# Designing a minibinder for a DUF503 protein

How does a small protein grip a surface that mixes acidic, basic and greasy groups? That is the problem posed by this site on a DUF503 domain-containing protein from Eubacteriales, where a helix rich in charged side chains lies beside a strand bearing both acids and hydrophobic residues.

Target sequence: MTTLSARLTFYIPYSVSLKDKRQVCRSLVEKTRNRFNVSIAEVDTQDAHKTLTLGIAVVSGDTAHAQRSLNQIIRFMEEHAEAELIDIEEGA

Starting binder, 94 residues: HNLANRDVVRELTLEPTGQRVEIRARERGRRLTVTVTADGPISNFDQTISAARIQAVKLPRPHRREGRRRVRAAMRAYEAGASPDAALALLAAQ

In silico complex, binder last:
């Protein structure tokens, strides 16, 4: 059994309130969950209106499949976020 | 300071083979130059492309979009059946 995780930091230059960030966050999380079997949560920067920090995790019986899935999920999130992906930290 | 004359280097050890890989990104004027170096054929595409993506998001703003575009192109080529080395050659497109 293999669990892989990543911490993704997005920057939202036009966001001027936490309400703006929450809309970006909700949209991205819903799209990603609809497409993939993935665990997602905001894990940091809850009080920063321009920064959205999401944790994601996948589990698989096979490390190769877990890594491939993680790569596809991150690509999807980067392509569908109304924000710029500015950092990726792999692991716990 | 800007990265115009500095390499951004990422090194990794691929599982399960233990193969060492170096991904070197360099800004030359307006061009992004990327080199993937290893002893022999790349044994693990998914680990290598993951490292390349992490590097790409940290590039200076003029090159961040191009780096991400090359990562997406490499992933699509691999999904379509290209070998790891052929797909990773798209990172080095110059």
């Amino acid at each position: 059994m293999t669990t892989l995780s990543a911490r993704l930091t997005f920057y939202i230059p036009y966001s001027v309130s936490l309400k703006d960030k929450r809309q970006v966050c909700r949209s991205l999380v819903e799209k990603t969950r609809n497409r993939f079997n993935v665990s997602i949560a905001e894990v940091d920067t809850q009080d920063a209106h321009k920064t959205l920090t999401l944790g994601i995790a996948v589990v698989s019986g096979d490390t190769a499949h877990a890594q491939r899935s993680l790569n596809q999920i991150i690509r999807f999130m980067e392509e569908h976020a109304e924000a710029e992906l500015i950092d990726i930290e792999e692991g716990a | 300071h800007n990265l115009a004359n500095r390499d951004v280097v990422r090194e990794l050890t691929l599982e399960p083979t233990g193969q060492r890989v170096e991904i070197r990104a360099r800004e030359r004027g307006r061009r992004l130059t990327v080199t993937v170096t290893a002893d022999g054929p790349i044994s693990n595409f998914d680990q290598t492309i993951s490292a390349a993506r992490i590097q790409a998001v940290k590039l200076p703003r003029p090159h961040r979009r191009e780096g991400r575009r090359r990562v997406r192109a490499a992933m699509r080529a691999y999904e379509a059946g290209a070998s790891p080395d052929a797909a990773l050659a798209l990172l080095a497109a110059q």

All structures and outcomes here come from computation, with no laboratory measurement behind them. Each variant is made from the running best, and its mutations carry forward only if it improves on that design.

## R to Q at position 53, R to M at 64, E to A at 79

Does this variant retain less predicted affinity than the starting design?

Yes, far less. Originally, binder R53 hydrogen-bonds to the backbone of target N71 and rests against I74 and I88, while binder R64 and E79 pair with target E84 and R75. The variant has no reliable placement, and the damage cannot be assigned to any one mutation.

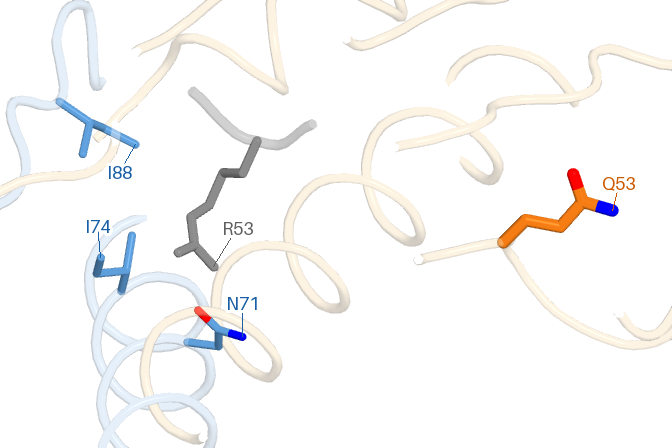
R to Q at 53, overlaid on the earlier pose, with the old side chain gray, the new one orange and target N71, I74 and I88 blue. The close-ups each come from a single predicted structure, whose polar contacts are dashed; the text counts only contacts that most of the models share.

## V to F at position 57

Is this mutation predicted to be beneficial, detrimental or neutral?

Neutral. Like valine, phenylalanine lies along the target strand from L85 to I88, suggesting room for a larger hydrophobic group. Binder R64 loses its salt bridge to target E84 without evident net cost.

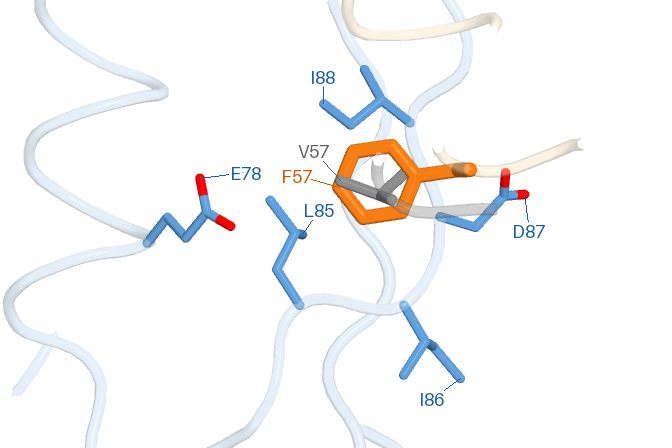
V to F at 57, with target E78 and L85 through I88.

## K to E at position 58, R to K at 72, E to Y at 79

Briefly, what do these mutations do to modelled binding?

They impair it severely. Binder K58, R72 and E79 start out paired with target D87, E79 and R75, respectively, and the variant finds no convincing pose. Placing an acid beside target D87 may cause repulsion, but that change is not tested alone.

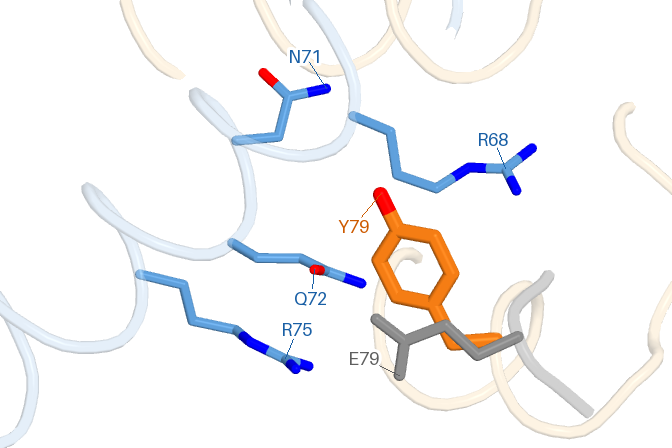
E to Y at 79, with target R68, N71, Q72 and R75.

## I to R at position 54

True or false: this variant is expected to outperform the running best?

True, and it becomes the running best. On the binder's first helix, arginine preserves isoleucine's packing against target I88 and E90 and adds a salt bridge to E90. Its long stem probably stands in for the hydrophobic side chain while its charged tip reaches the acid.

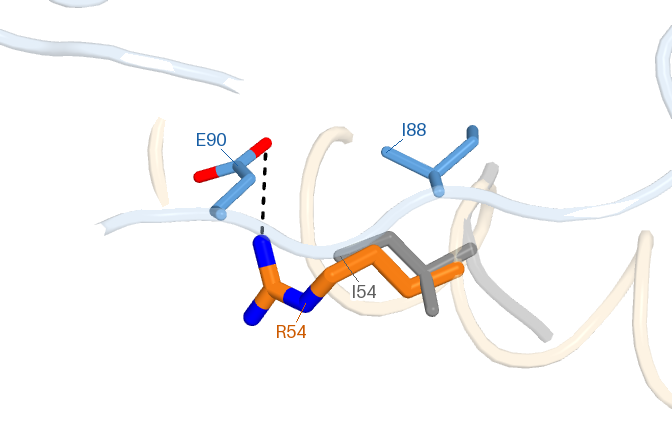
I to R at 54, with target I88 and E90.

## K to E at position 58, R to W at 72, R to K at 76

How does predicted affinity change with these mutations?

It falls sharply. Beforehand, binder K58 pairs with target D87, binder R72 pairs with target E78, and binder R76 only grazes the target helix. Afterwards, no dependable pose emerges. Charge reversal at 58 is again a suspect, though the bulky tryptophan could also contribute.

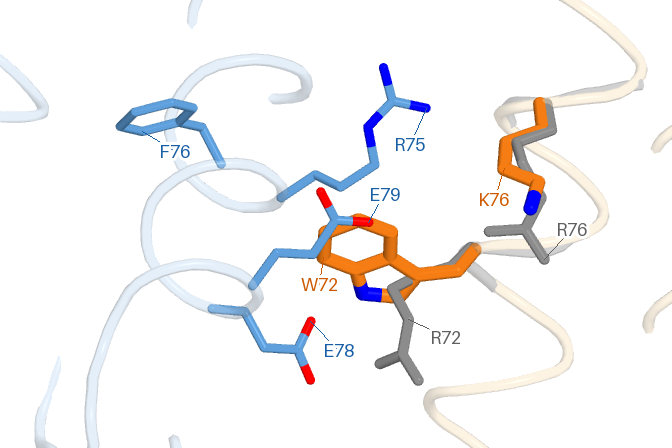
R to W at 72 and R to K at 76, overlaid on the earlier pose, with target R75, F76, E78 and E79.

## R to K at position 68

Does this variant retain less computed affinity than the running best?

No, it holds more, and the lysine is kept. On the binder's second helix, it gives up arginine's salt bridge to target E78, retains the one to E84 and hydrogen-bonds to the backbone of L85. Binder R64 and R76 also gain bridges to target E84 and E79, so the slimmer tip may help its neighbours settle, although R76 now sits near the like-charged target R75.

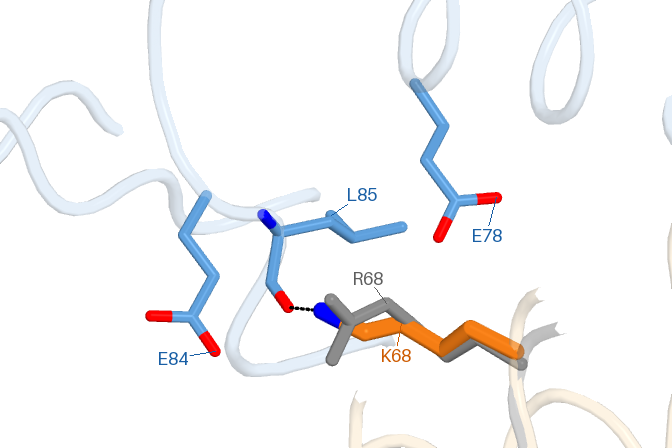
R to K at 68, with target E78, E84 and L85.

## S to G at position 50, K to L at 68, M to E at 75

Which label fits the prediction for this trio: beneficial, detrimental or neutral?

Beneficial, and all three carry forward. Glycine drops serine's hydrogen bond to target E90. Leucine stays against target E78 but loses lysine's polar contacts, while binder R65 picks up target E84. Glutamate forms a salt bridge to target R75, which methionine merely leans on. That charge pair plausibly helps, but this variant cannot apportion the credit.

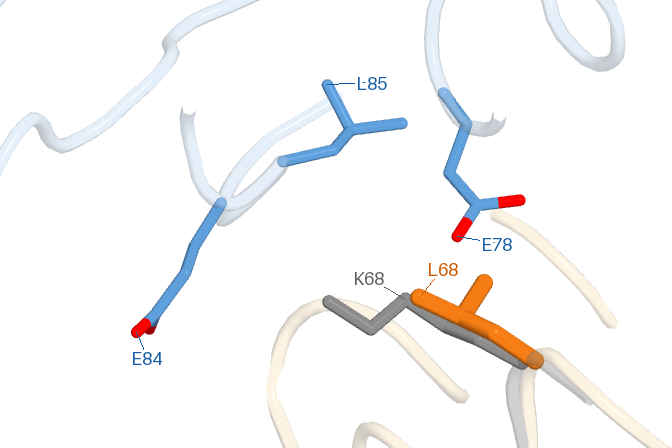
K to L at 68, with target E78, E84 and L85.

## R to L at position 64

In short, what happens to predicted binding with leucine here?

It weakens greatly. Arginine pairs with target E84 and lies against I86, whereas leucine only brushes E84 and L85. Earlier variants lose that salt bridge without harm, so reach and packing may matter alongside charge.

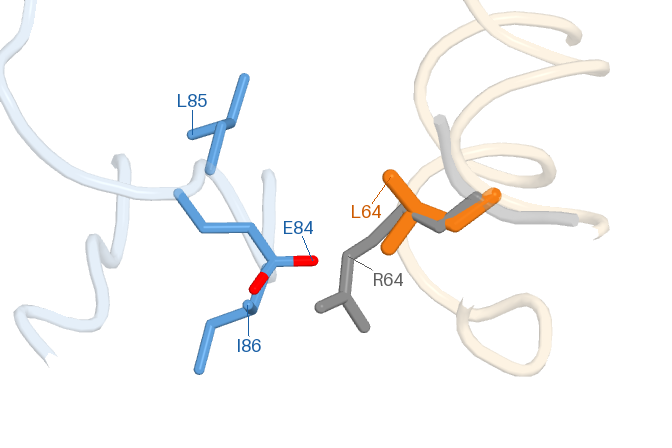
R to L at 64, with target E84, L85 and I86.

## V to H at position 57

True or false: histidine here is predicted to beat the running best?

False, it underperforms badly. Valine touches the whole target stretch from L85 to I88. Histidine gains hydrogen bonds to target E78 and the L85 backbone but leaves I86 and D87, and binder R53 slips off target I74 and R75. Since phenylalanine is tolerated, polarity seems a likelier problem than size.

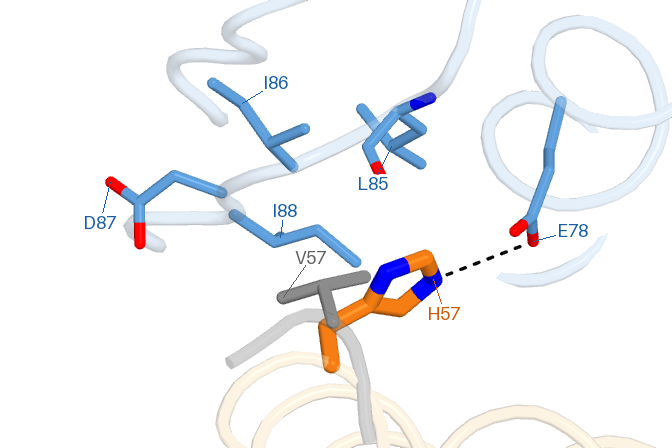
V to H at 57, with target E78 and L85 through I88.

## R to M at position 61

What change in predicted affinity follows this mutation?

It holds about steady. Arginine's salt bridge to target E84 disappears, as does that of binder R65, and methionine makes no lasting contact. With binder R64 still engaging that acid, the other bridges may be redundant.

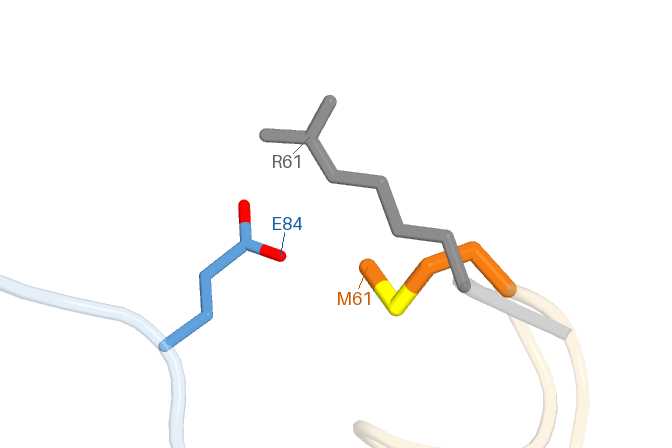
R to M at 61, with target E84.

## V to A at position 57, R to M at 61, Y to G at 78

Is this variant left with less predicted affinity than the running best?

Yes, much less. Alanine reaches target D87 and I88 but no longer L85 and I86. Methionine loses target E84, a change tolerated alone, and glycine removes a glancing contact with target R68. Thinner packing at 57 or a helix loosened by glycine could be responsible.

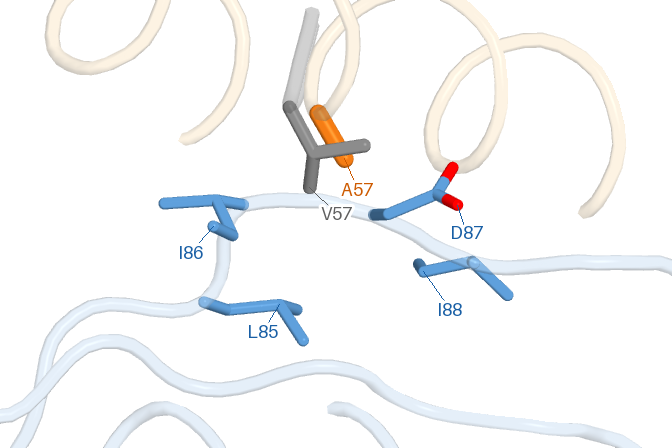
V to A at 57, with target L85 through I88.

## E to T at position 75

Beneficial, detrimental or neutral: how does this mutation compute?

Strongly detrimental. Threonine still touches target R75 but cannot form glutamate's salt bridge. Binder R53 and R72 also lose contact with that arginine, and R72 loses its bridge to target E79. The glutamate seems to organize this cluster of charges.

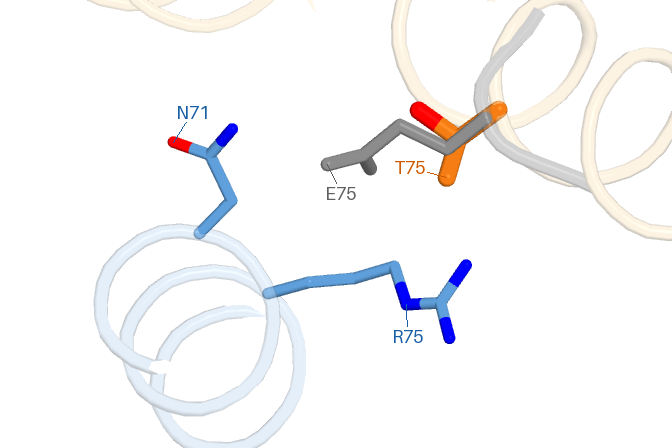
E to T at 75, with target N71 and R75.

## E to P at position 15, L to R at 68, E to M at 75

Briefly, how do these mutations affect expected binding?

They impair it heavily. Binder position 15 sits in a loop, without stable target contact before or after. Arginine adds salt bridges to target E78 and E84, while methionine forfeits the one to target R75. That loss echoes the threonine result, though the other mutations may share the blame.

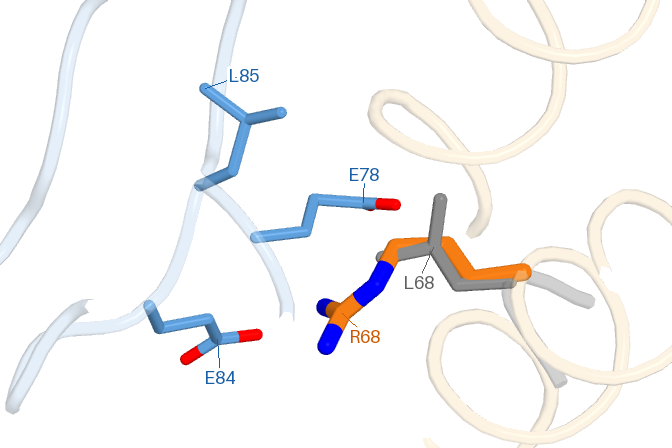
L to R at 68, with target E78, E84 and L85.

## R to H at position 72

Is it true that this variant outperforms the running best in modelled binding?

No, the two roughly tie. Histidine keeps arginine's packing against target R75, E78 and E79, with a hydrogen bond to E79 replacing the salt bridges to those acids. A full positive charge appears unnecessary here.

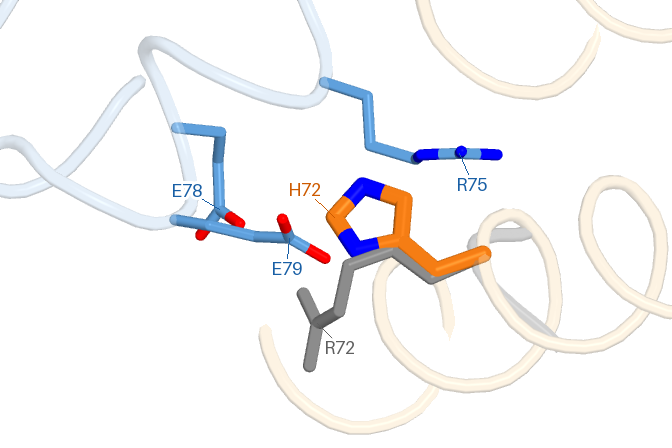
R to H at 72, with target R75, E78 and E79.

## L to F at position 68, Y to E at 78, E to F at 79

Where does predicted affinity go with these mutations?

It drops steeply. In the running best, binder L68 rests on target E78, binder Y78 skims target R68, and binder E79 pairs with target R75. The variant cannot be placed with confidence, so its contacts offer no explanation.

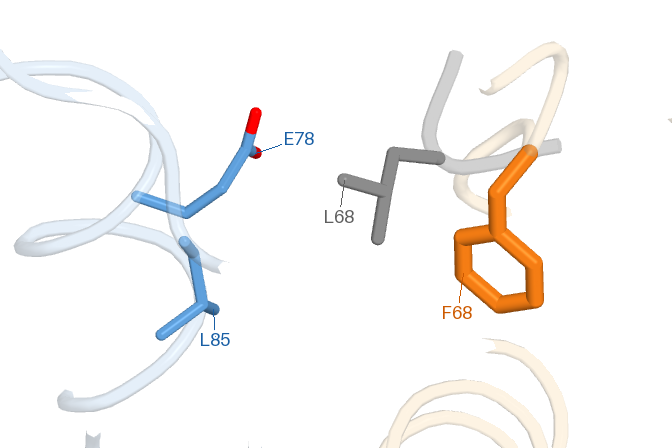
L to F at 68, overlaid on the earlier pose, with target E78 and L85.

## R to P at position 61

Does the proline variant retain less predicted affinity than the running best?

No, it retains about the same. As with methionine, binder positions 61 and 65 both let go of target E84. Proline often disrupts helices, but may be tolerated because it lies near the start of this one.

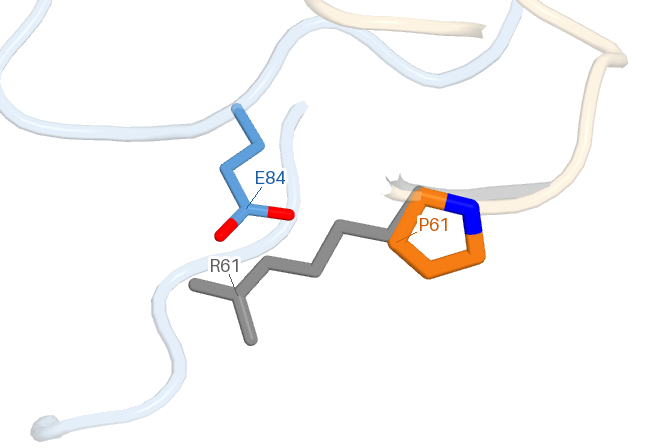
R to P at 61, with target E84.

## D to Y at position 46

Is the computed effect of this mutation beneficial, detrimental or neutral?

Neutral. Tyrosine loses aspartate's salt bridge to target R68 but keeps the packing against Q67 and R68 and the backbone hydrogen bond to N71. Added packing on target N71 and new hydrogen bonds from binder N44 and R53 may compensate.

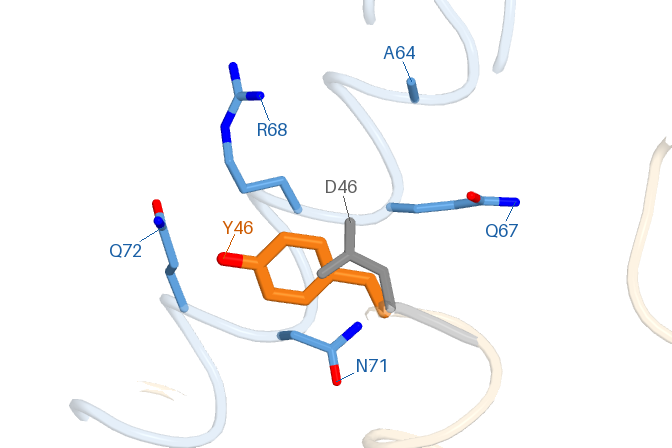
D to Y at 46, with target A64, Q67, R68, N71 and Q72.

## What does this target want from a binder?

The overall best design carries S to G at position 50, I to R at 54, R to L at 68 (by way of K) and M to E at 75. It is predicted to bind far better than the start, with a confidently modelled interface.

Final sequence: HNLANRDVVRELTLEPTGQRVEIRARERGRRLTVTVTADGPISNFDQTIGAARRQAVKLPRPHRREGLRRVRAAERAYEAGASPDAALALLAAQ

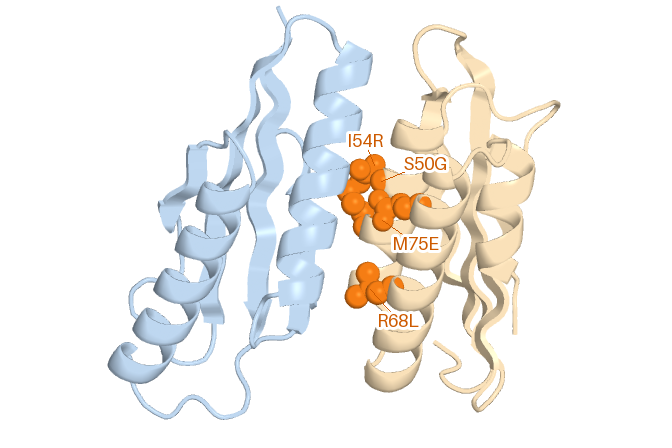
The final complex, with the target pale blue, the binder pale orange and side chains that differ from the start as orange spheres.

Along the target strand, the predictions favor a hydrophobic residue at binder position 57, either valine or phenylalanine, with arginines at 54 and 64 reaching target E90 and E84. Against the target helix, they favor glutamate at binder position 75, facing target R75.

Binder R53, K58 and E79 look worth preserving, although they change only in combinations. Positions 46, 61 and 72 tolerate the single substitutions tried. At 68, lysine is favored over arginine, and leucine serves in the best design.

The predictions argue against histidine at 57, leucine at 64 and an uncharged residue at 75 and, less certainly, against alanine at 57 or an acid at 58.